Client: This site mixes greasy side chains with acidic ones, on a helix lying beside strands with exposed backbone. How does a small binder cover the nonpolar parts while satisfying the polar ones?

Consultant: The target is a SIMPL domain-containing protein from Alphaproteobacteria, and we can take that problem one substitution at a time. All structures and changes in binding here are computed, with none measured.

Client: The target sequence is: MKMRLLGLGALTLGFAPPLAAQTEMARPSIAANETILRVQGTGRIAAVPEVMTITLGVVTTGESAAAALDANNRKLAPVIAALREAGIPPEQIQTSGLSVDPQFADTRNASADRILGFRASSAVTVESRDLASAGDLVSALFDAGANSISGPEFAVAEENVERLTRRAEAEALREARAQADATASALGMRVARVLLVSDSQVQLGRGSGSIVVTGARIAQTPIEPGEITIEARYGLEFALVPLPGR

The starting minibinder is: RRWEWSTIEINADLDPDDEDSVKEFSELVAEAVKEALGEDFKPNYELFPAPGSPDRYTLKLPAKNGKSKAFVQVELLPGGRARLFIMDLVKDQ

Consultant: Each candidate is compared with the template, meaning the best design so far. At the outset, binder Trp3 and Phe71 lie against the target helix around Val138, while binder Pro49, Thr58 and Gln73 hydrogen-bond to the stretch from Ser148 to Gly151.

Client: Binder Leu89, on a strand, rests against Gly135 of that helix. What does Leu89→Val do?

Consultant: The modelled interface deteriorates, and no reliable binding pose emerges. Valine may be too short to reach the helix in this arrangement.

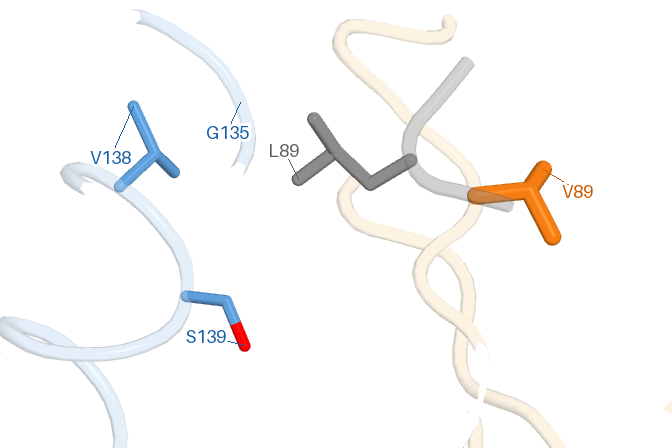
Leu89→Val near target Gly135, Val138 and Ser139, with the old side chain gray, the new one orange and target residues blue. Only one of the repeated predictions is pictured each time, with dashes for its possible hydrogen bonds; only those that persist from model to model count as bonds in the text.

Client: What about Ala50→Met, in a binder loop that just grazes target Ile149?

Consultant: The modelled interface deteriorates, leaving the binder's placement uncertain. A long side chain may not fit so near the target strand.

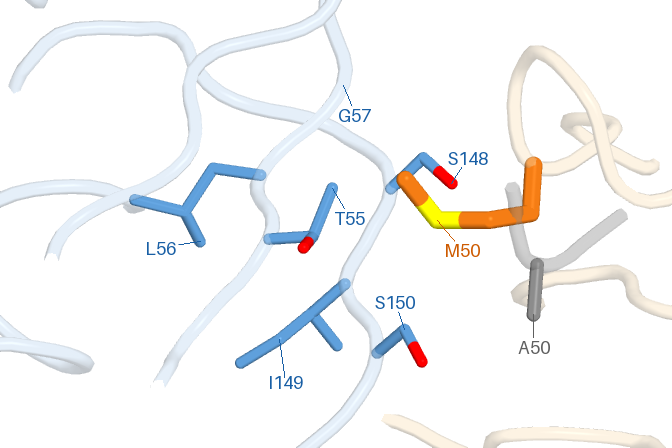
Ala50→Met with target Thr55, Gly57, Ser148 and Ile149.

Client: Next door, Pro51 brushes target Gly57 and Ser148. How does Pro51→Ala fare?

Consultant: It makes the modelled interface deteriorate, with no dependable pose. Proline restricts the backbone, so alanine probably loosens the loop.

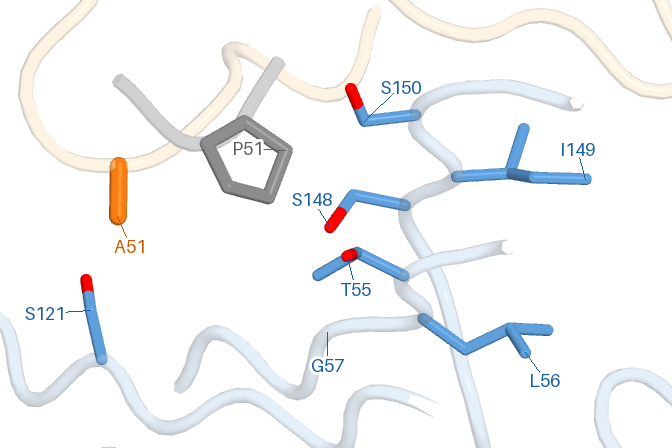
Pro51→Ala with target Thr55, Gly57, Ser148 and Ser150.

Client: Trp5, on the binder's first strand, packs against target Phe154 and Arg206. And Trp5→Leu?

Consultant: The modelled interface improves, and this candidate becomes the template. Leu5 packs against target Pro152, Phe154 and Ile223, and pairs backbones with Ile223. Binder Trp3 gains a hydrogen bond to the backbone of target Leu131, binder Thr7 pairs backbones with target Thr221, and binder Ile8 meets target Ala219. The smaller hydrophobic side chain plausibly lets the strand settle closer.

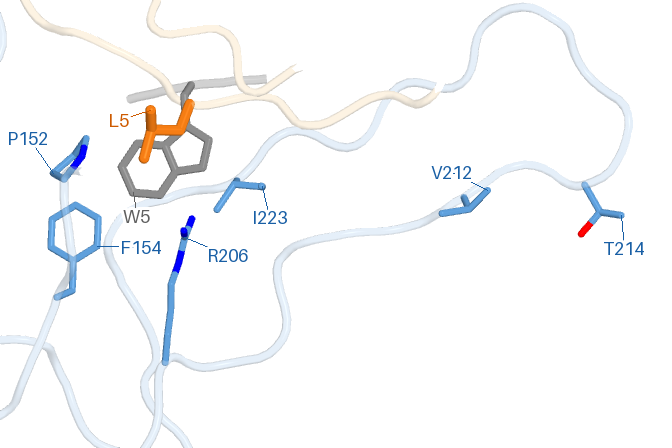
Trp5→Leu with target Pro152, Phe154, Arg206 and Ile223.

Client: Tyr45 is a binder loop residue with no lasting target contact. What follows from Tyr45→Gln?

Consultant: The modelled interface deteriorates, and the pose becomes unreliable. Contacts do not explain this, though the ring may support the binder's own fold.

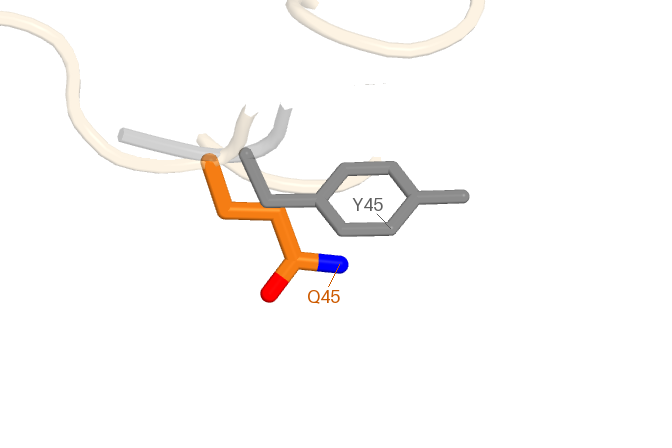
Tyr45→Gln, with no target residue near enough to draw.

Client: Binder Phe48, in a loop, lies against target Val59 and Asn147. Phe48→Tyr adds a hydroxyl there.

Consultant: The modelled interface deteriorates sharply, with no convincing pose. The spot may favor a wholly nonpolar ring, having no room or partner for a hydroxyl.

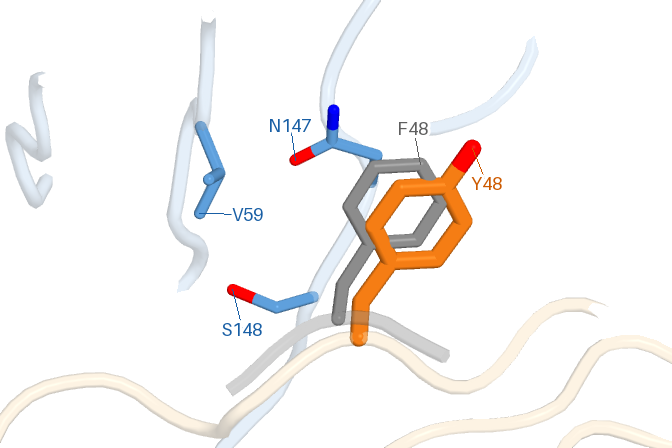
Phe48→Tyr with target Val59, Asn147 and Ser148.

Client: On the first strand, Ile8 touches target Ala219 and Gln220. How about Ile8→Phe?

Consultant: Here the modelled interface deteriorates, and the docking is uncertain. The ring may crowd its neighbours, or the strand may miss isoleucine's branched shape.

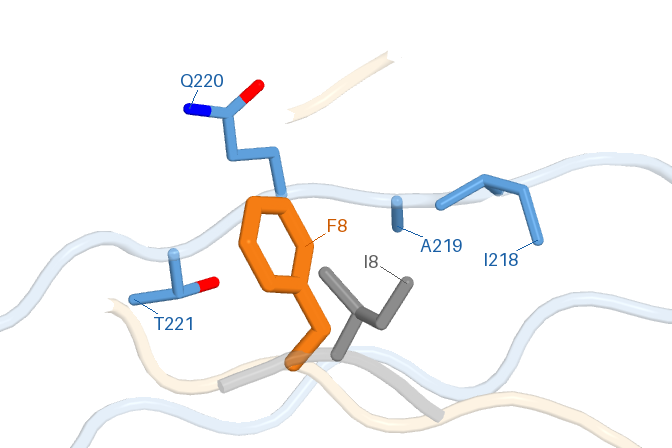
Ile8→Phe with target Ile218, Ala219, Gln220 and Thr221.

Client: In this template, Pro51 packs against target Thr55, Ala123, Ile149 and Ser150. What does Pro51→Ala do now?

Consultant: The modelled interface deteriorates severely, again without a trustworthy pose. With the ring now nestled against the target, its removal probably costs packing as well as stiffness.

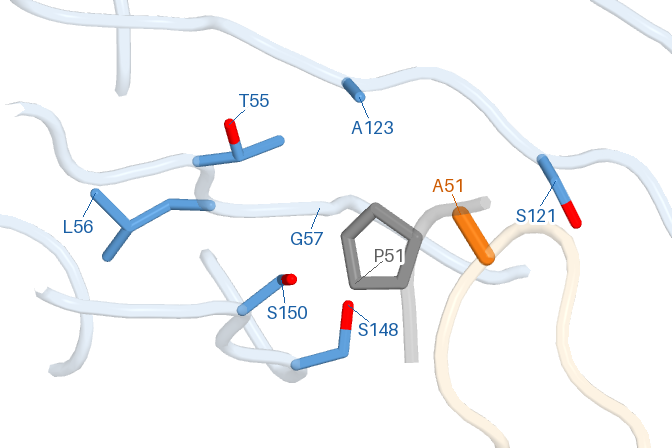
Pro51→Ala with target Thr55, Ala123, Ser148 and Ser150.

Client: And Leu89→Val on this template, where the leucine contacts target Gly135 and Ser139?

Consultant: This time the modelled interface improves, so Val89 joins Leu5 in the template. Valine keeps the Gly135 contact, and binder Lys60 comes to rest on target Phe142, although the Thr7 backbone pairing and Ile8's contact with Ala219 are lost. Leu5 is the only sequence difference from the earlier attempt, so it seemingly shifts the fit enough for a shorter side chain to suit the helix.

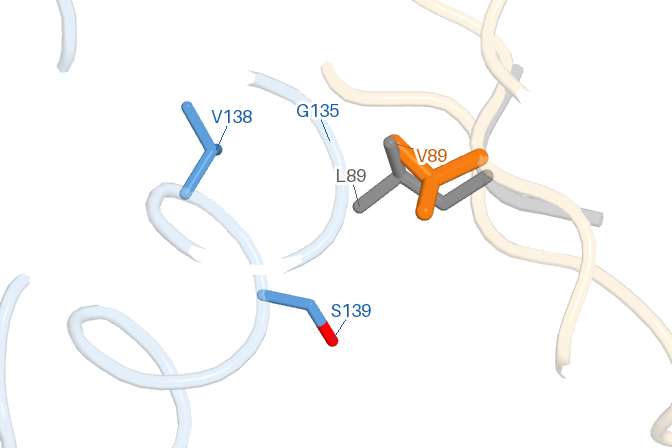
Leu89→Val with target Gly135, Val138 and Ser139.

Client: Binder Arg1 began with a salt bridge to target Asp136, but now only skims target Ala132. What comes of Arg1→Ser?

Consultant: The modelled interface improves, and Ser1 is carried into the template. It hydrogen-bonds to Asp136 through both backbone and side chain, while binder Pro51 slips away from target Ile149. A short hydrogen-bond donor may meet this acid more readily than a long, mobile arginine.

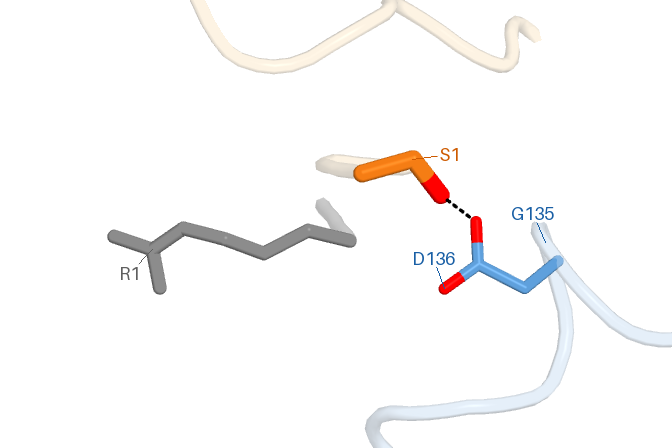
Arg1→Ser with target Gly135 and Asp136.

Client: Arg2, on the first strand, has no persistent partner on the target. Does Arg2→Ala matter?

Consultant: The modelled interface is essentially unchanged, so the template stands. Ala2 finds no partner either, suggesting the position contributes little. Binder Asp92 does move near the like-charged target Asp136.

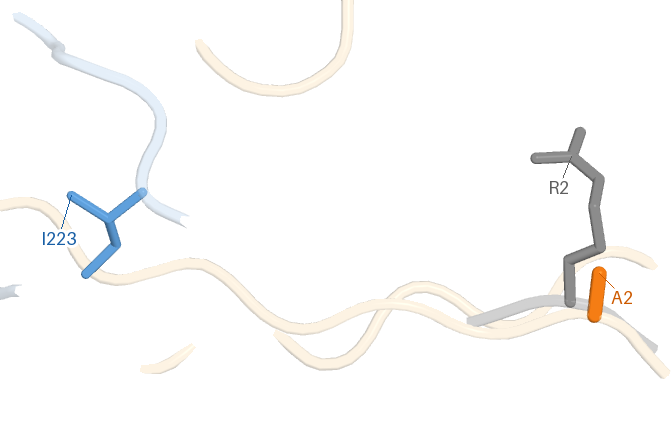
Arg2→Ala with target Ile223.

Client: What about Lys60→Ala, where the binder's second strand leans on target Phe142?

Consultant: The modelled interface holds steady, and Lys60 stays. Alanine still touches Phe142, and binder Pro51 picks up target Ile149 and Ser150. Lysine's length and charge appear dispensable.

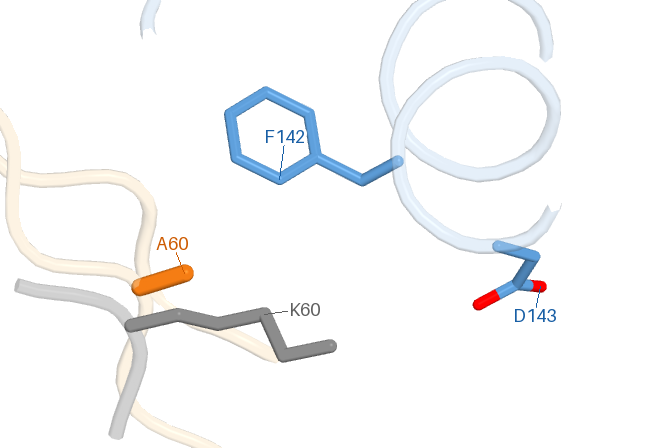
Lys60→Ala with target Phe142 and Asp143.

Client: Glu4→Arg reverses a charge on the first strand, at a residue with no regular target contact.

Consultant: With that substitution the modelled interface deteriorates. Arg4 makes no regular contact either. Binder Leu5 regains backbone pairing with target Ile223, and binder Ile8 and Glu9 reach target Ile218 and Val212, respectively. Those gains leave the decline unexplained.

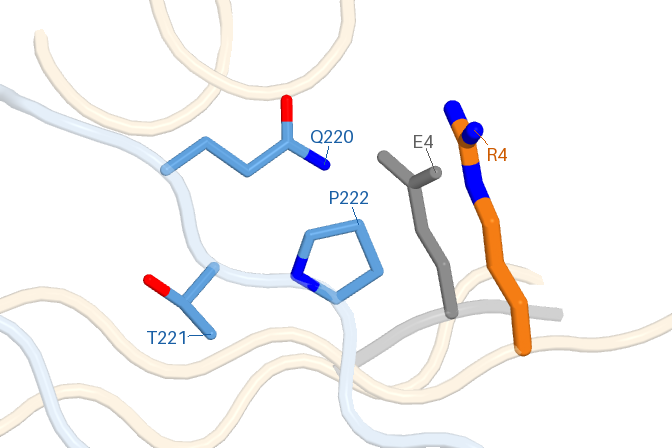
Glu4→Arg with target Gln220, Thr221 and Pro222.

Client: And Asn65→Ser, at a binder loop position clear of the target?

Consultant: The modelled interface stays about level, and Asn65 is retained. Ser65 is also out of contact, which probably explains the tolerance. Elsewhere, binder Ser6 gains a hydrogen bond to target Gln220.

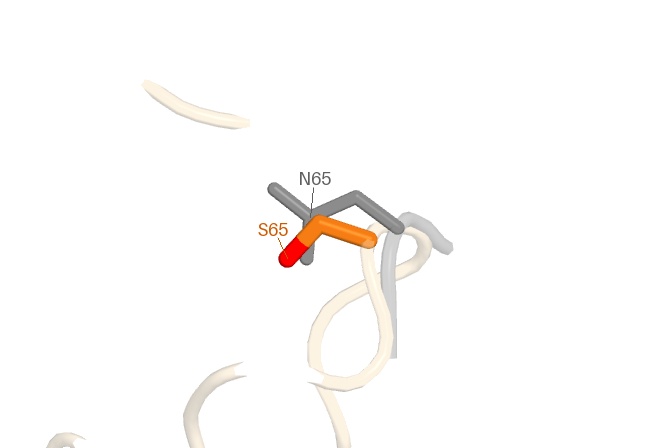
Asn65→Ser, with no target residue within drawing range.

Client: Pro62, on the second strand, has no stable target contact either. What does Pro62→Asp bring?

Consultant: It makes no appreciable difference to the modelled interface, so the template keeps proline. Asp62 stays off the target, while binder Pro51 regains target Ile149. Unlike Pro51, this proline seems replaceable.

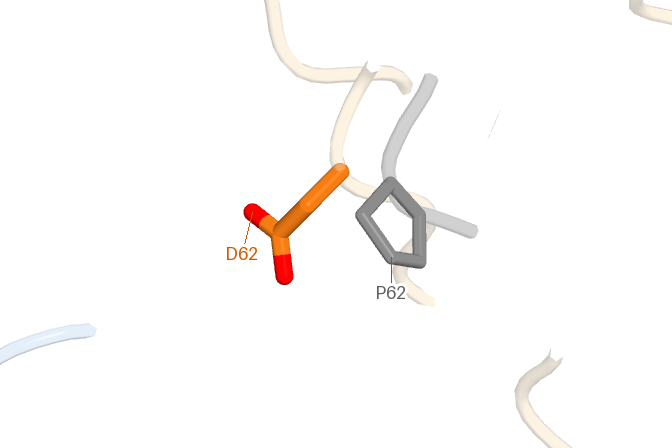
Pro62→Asp, with no target residue close enough to show.

Client: Binder Phe48 now packs against target Asn147. How does Phe48→Asp turn out?

Consultant: The modelled interface deteriorates greatly, and no credible pose remains. Aspartate removes the ring and adds a charge. Together with the tyrosine result, this suggests a position that tolerates polar groups poorly.

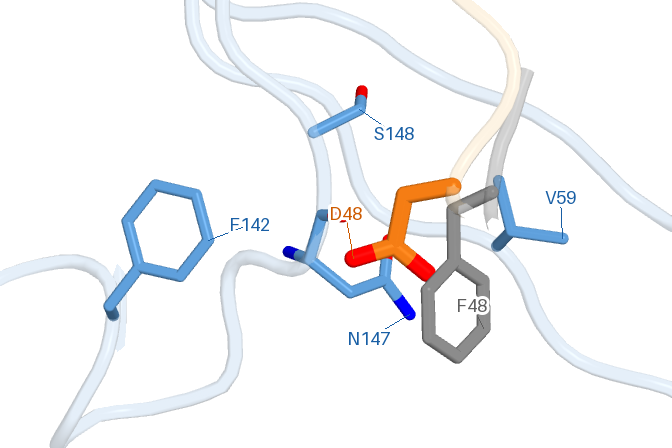
Phe48→Asp laid onto the template's pose, with target Val59, Phe142, Asn147 and Ser148.

Client: Gln73, on the binder's third strand, packs against target Ile149 and Ser150 and hydrogen-bonds to the backbone of Gly151. What of Gln73→Asp?

Consultant: The modelled interface is much the same, and Gln73 remains. Aspartate makes only glancing contact with those residues and loses the hydrogen bond, while binder Met87 gains packing against target Pro152. Either that compensates or the bond matters little.

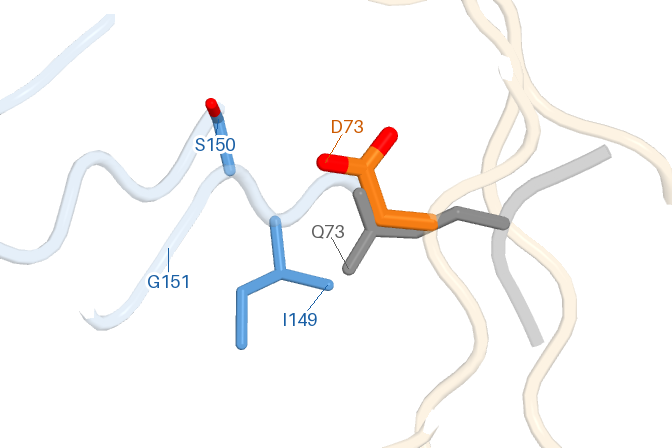
Gln73→Asp with target Ile149, Ser150 and Gly151.

Client: Which design comes out best overall?

Consultant: The one carrying Trp5→Leu, Leu89→Val and Arg1→Ser. Its modelled interface improves greatly on the start, and its pose is predicted with confidence. Its sequence is: SRWELSTIEINADLDPDDEDSVKEFSELVAEAVKEALGEDFKPNYELFPAPGSPDRYTLKLPAKNGKSKAFVQVELLPGGRARLFIMDVVKDQ

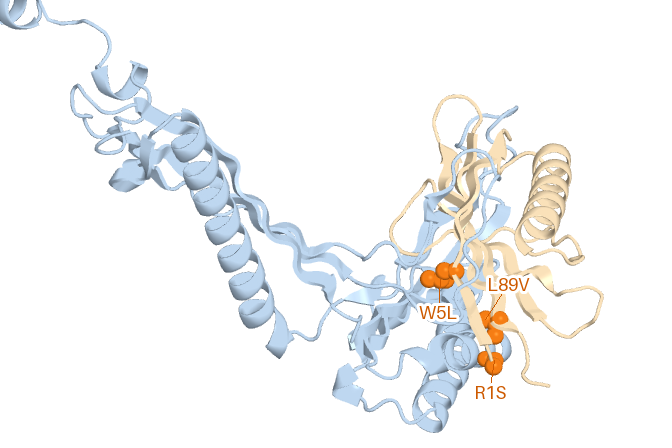
The final complex, with the target pale blue, the binder pale orange and the side chains that differ from the start as orange spheres.

Client: So what does this target want from a binder?

Consultant: The predictions favor leucine at binder position 5 against target Pro152 and Phe154, serine at position 1 beside target Asp136, and valine at position 89 over target Gly135, provided Leu5 is present. They also favor keeping binder Phe48 against target Asn147 and binder Pro51 against target Thr55 and Ala123.

Around these, the binder's Trp3, Phe71 and Met87 cover the target helix, its Lys69 forms a salt bridge with target Asp143, and its Pro49 and Thr58 hydrogen-bond to target Ser148 and Ile149. No candidate varies those residues, so their importance rests on modelled contacts alone. Binder positions 2, 60, 62, 65 and 73 each tolerate the substitution tried.

The predictions argue against polar groups at binder position 48, added bulk at 8 or 50, alanine at 51, arginine at 4 and glutamine at 45. Above all, they favor compact hydrophobic packing and an intact binder loop from Phe48 to Pro51.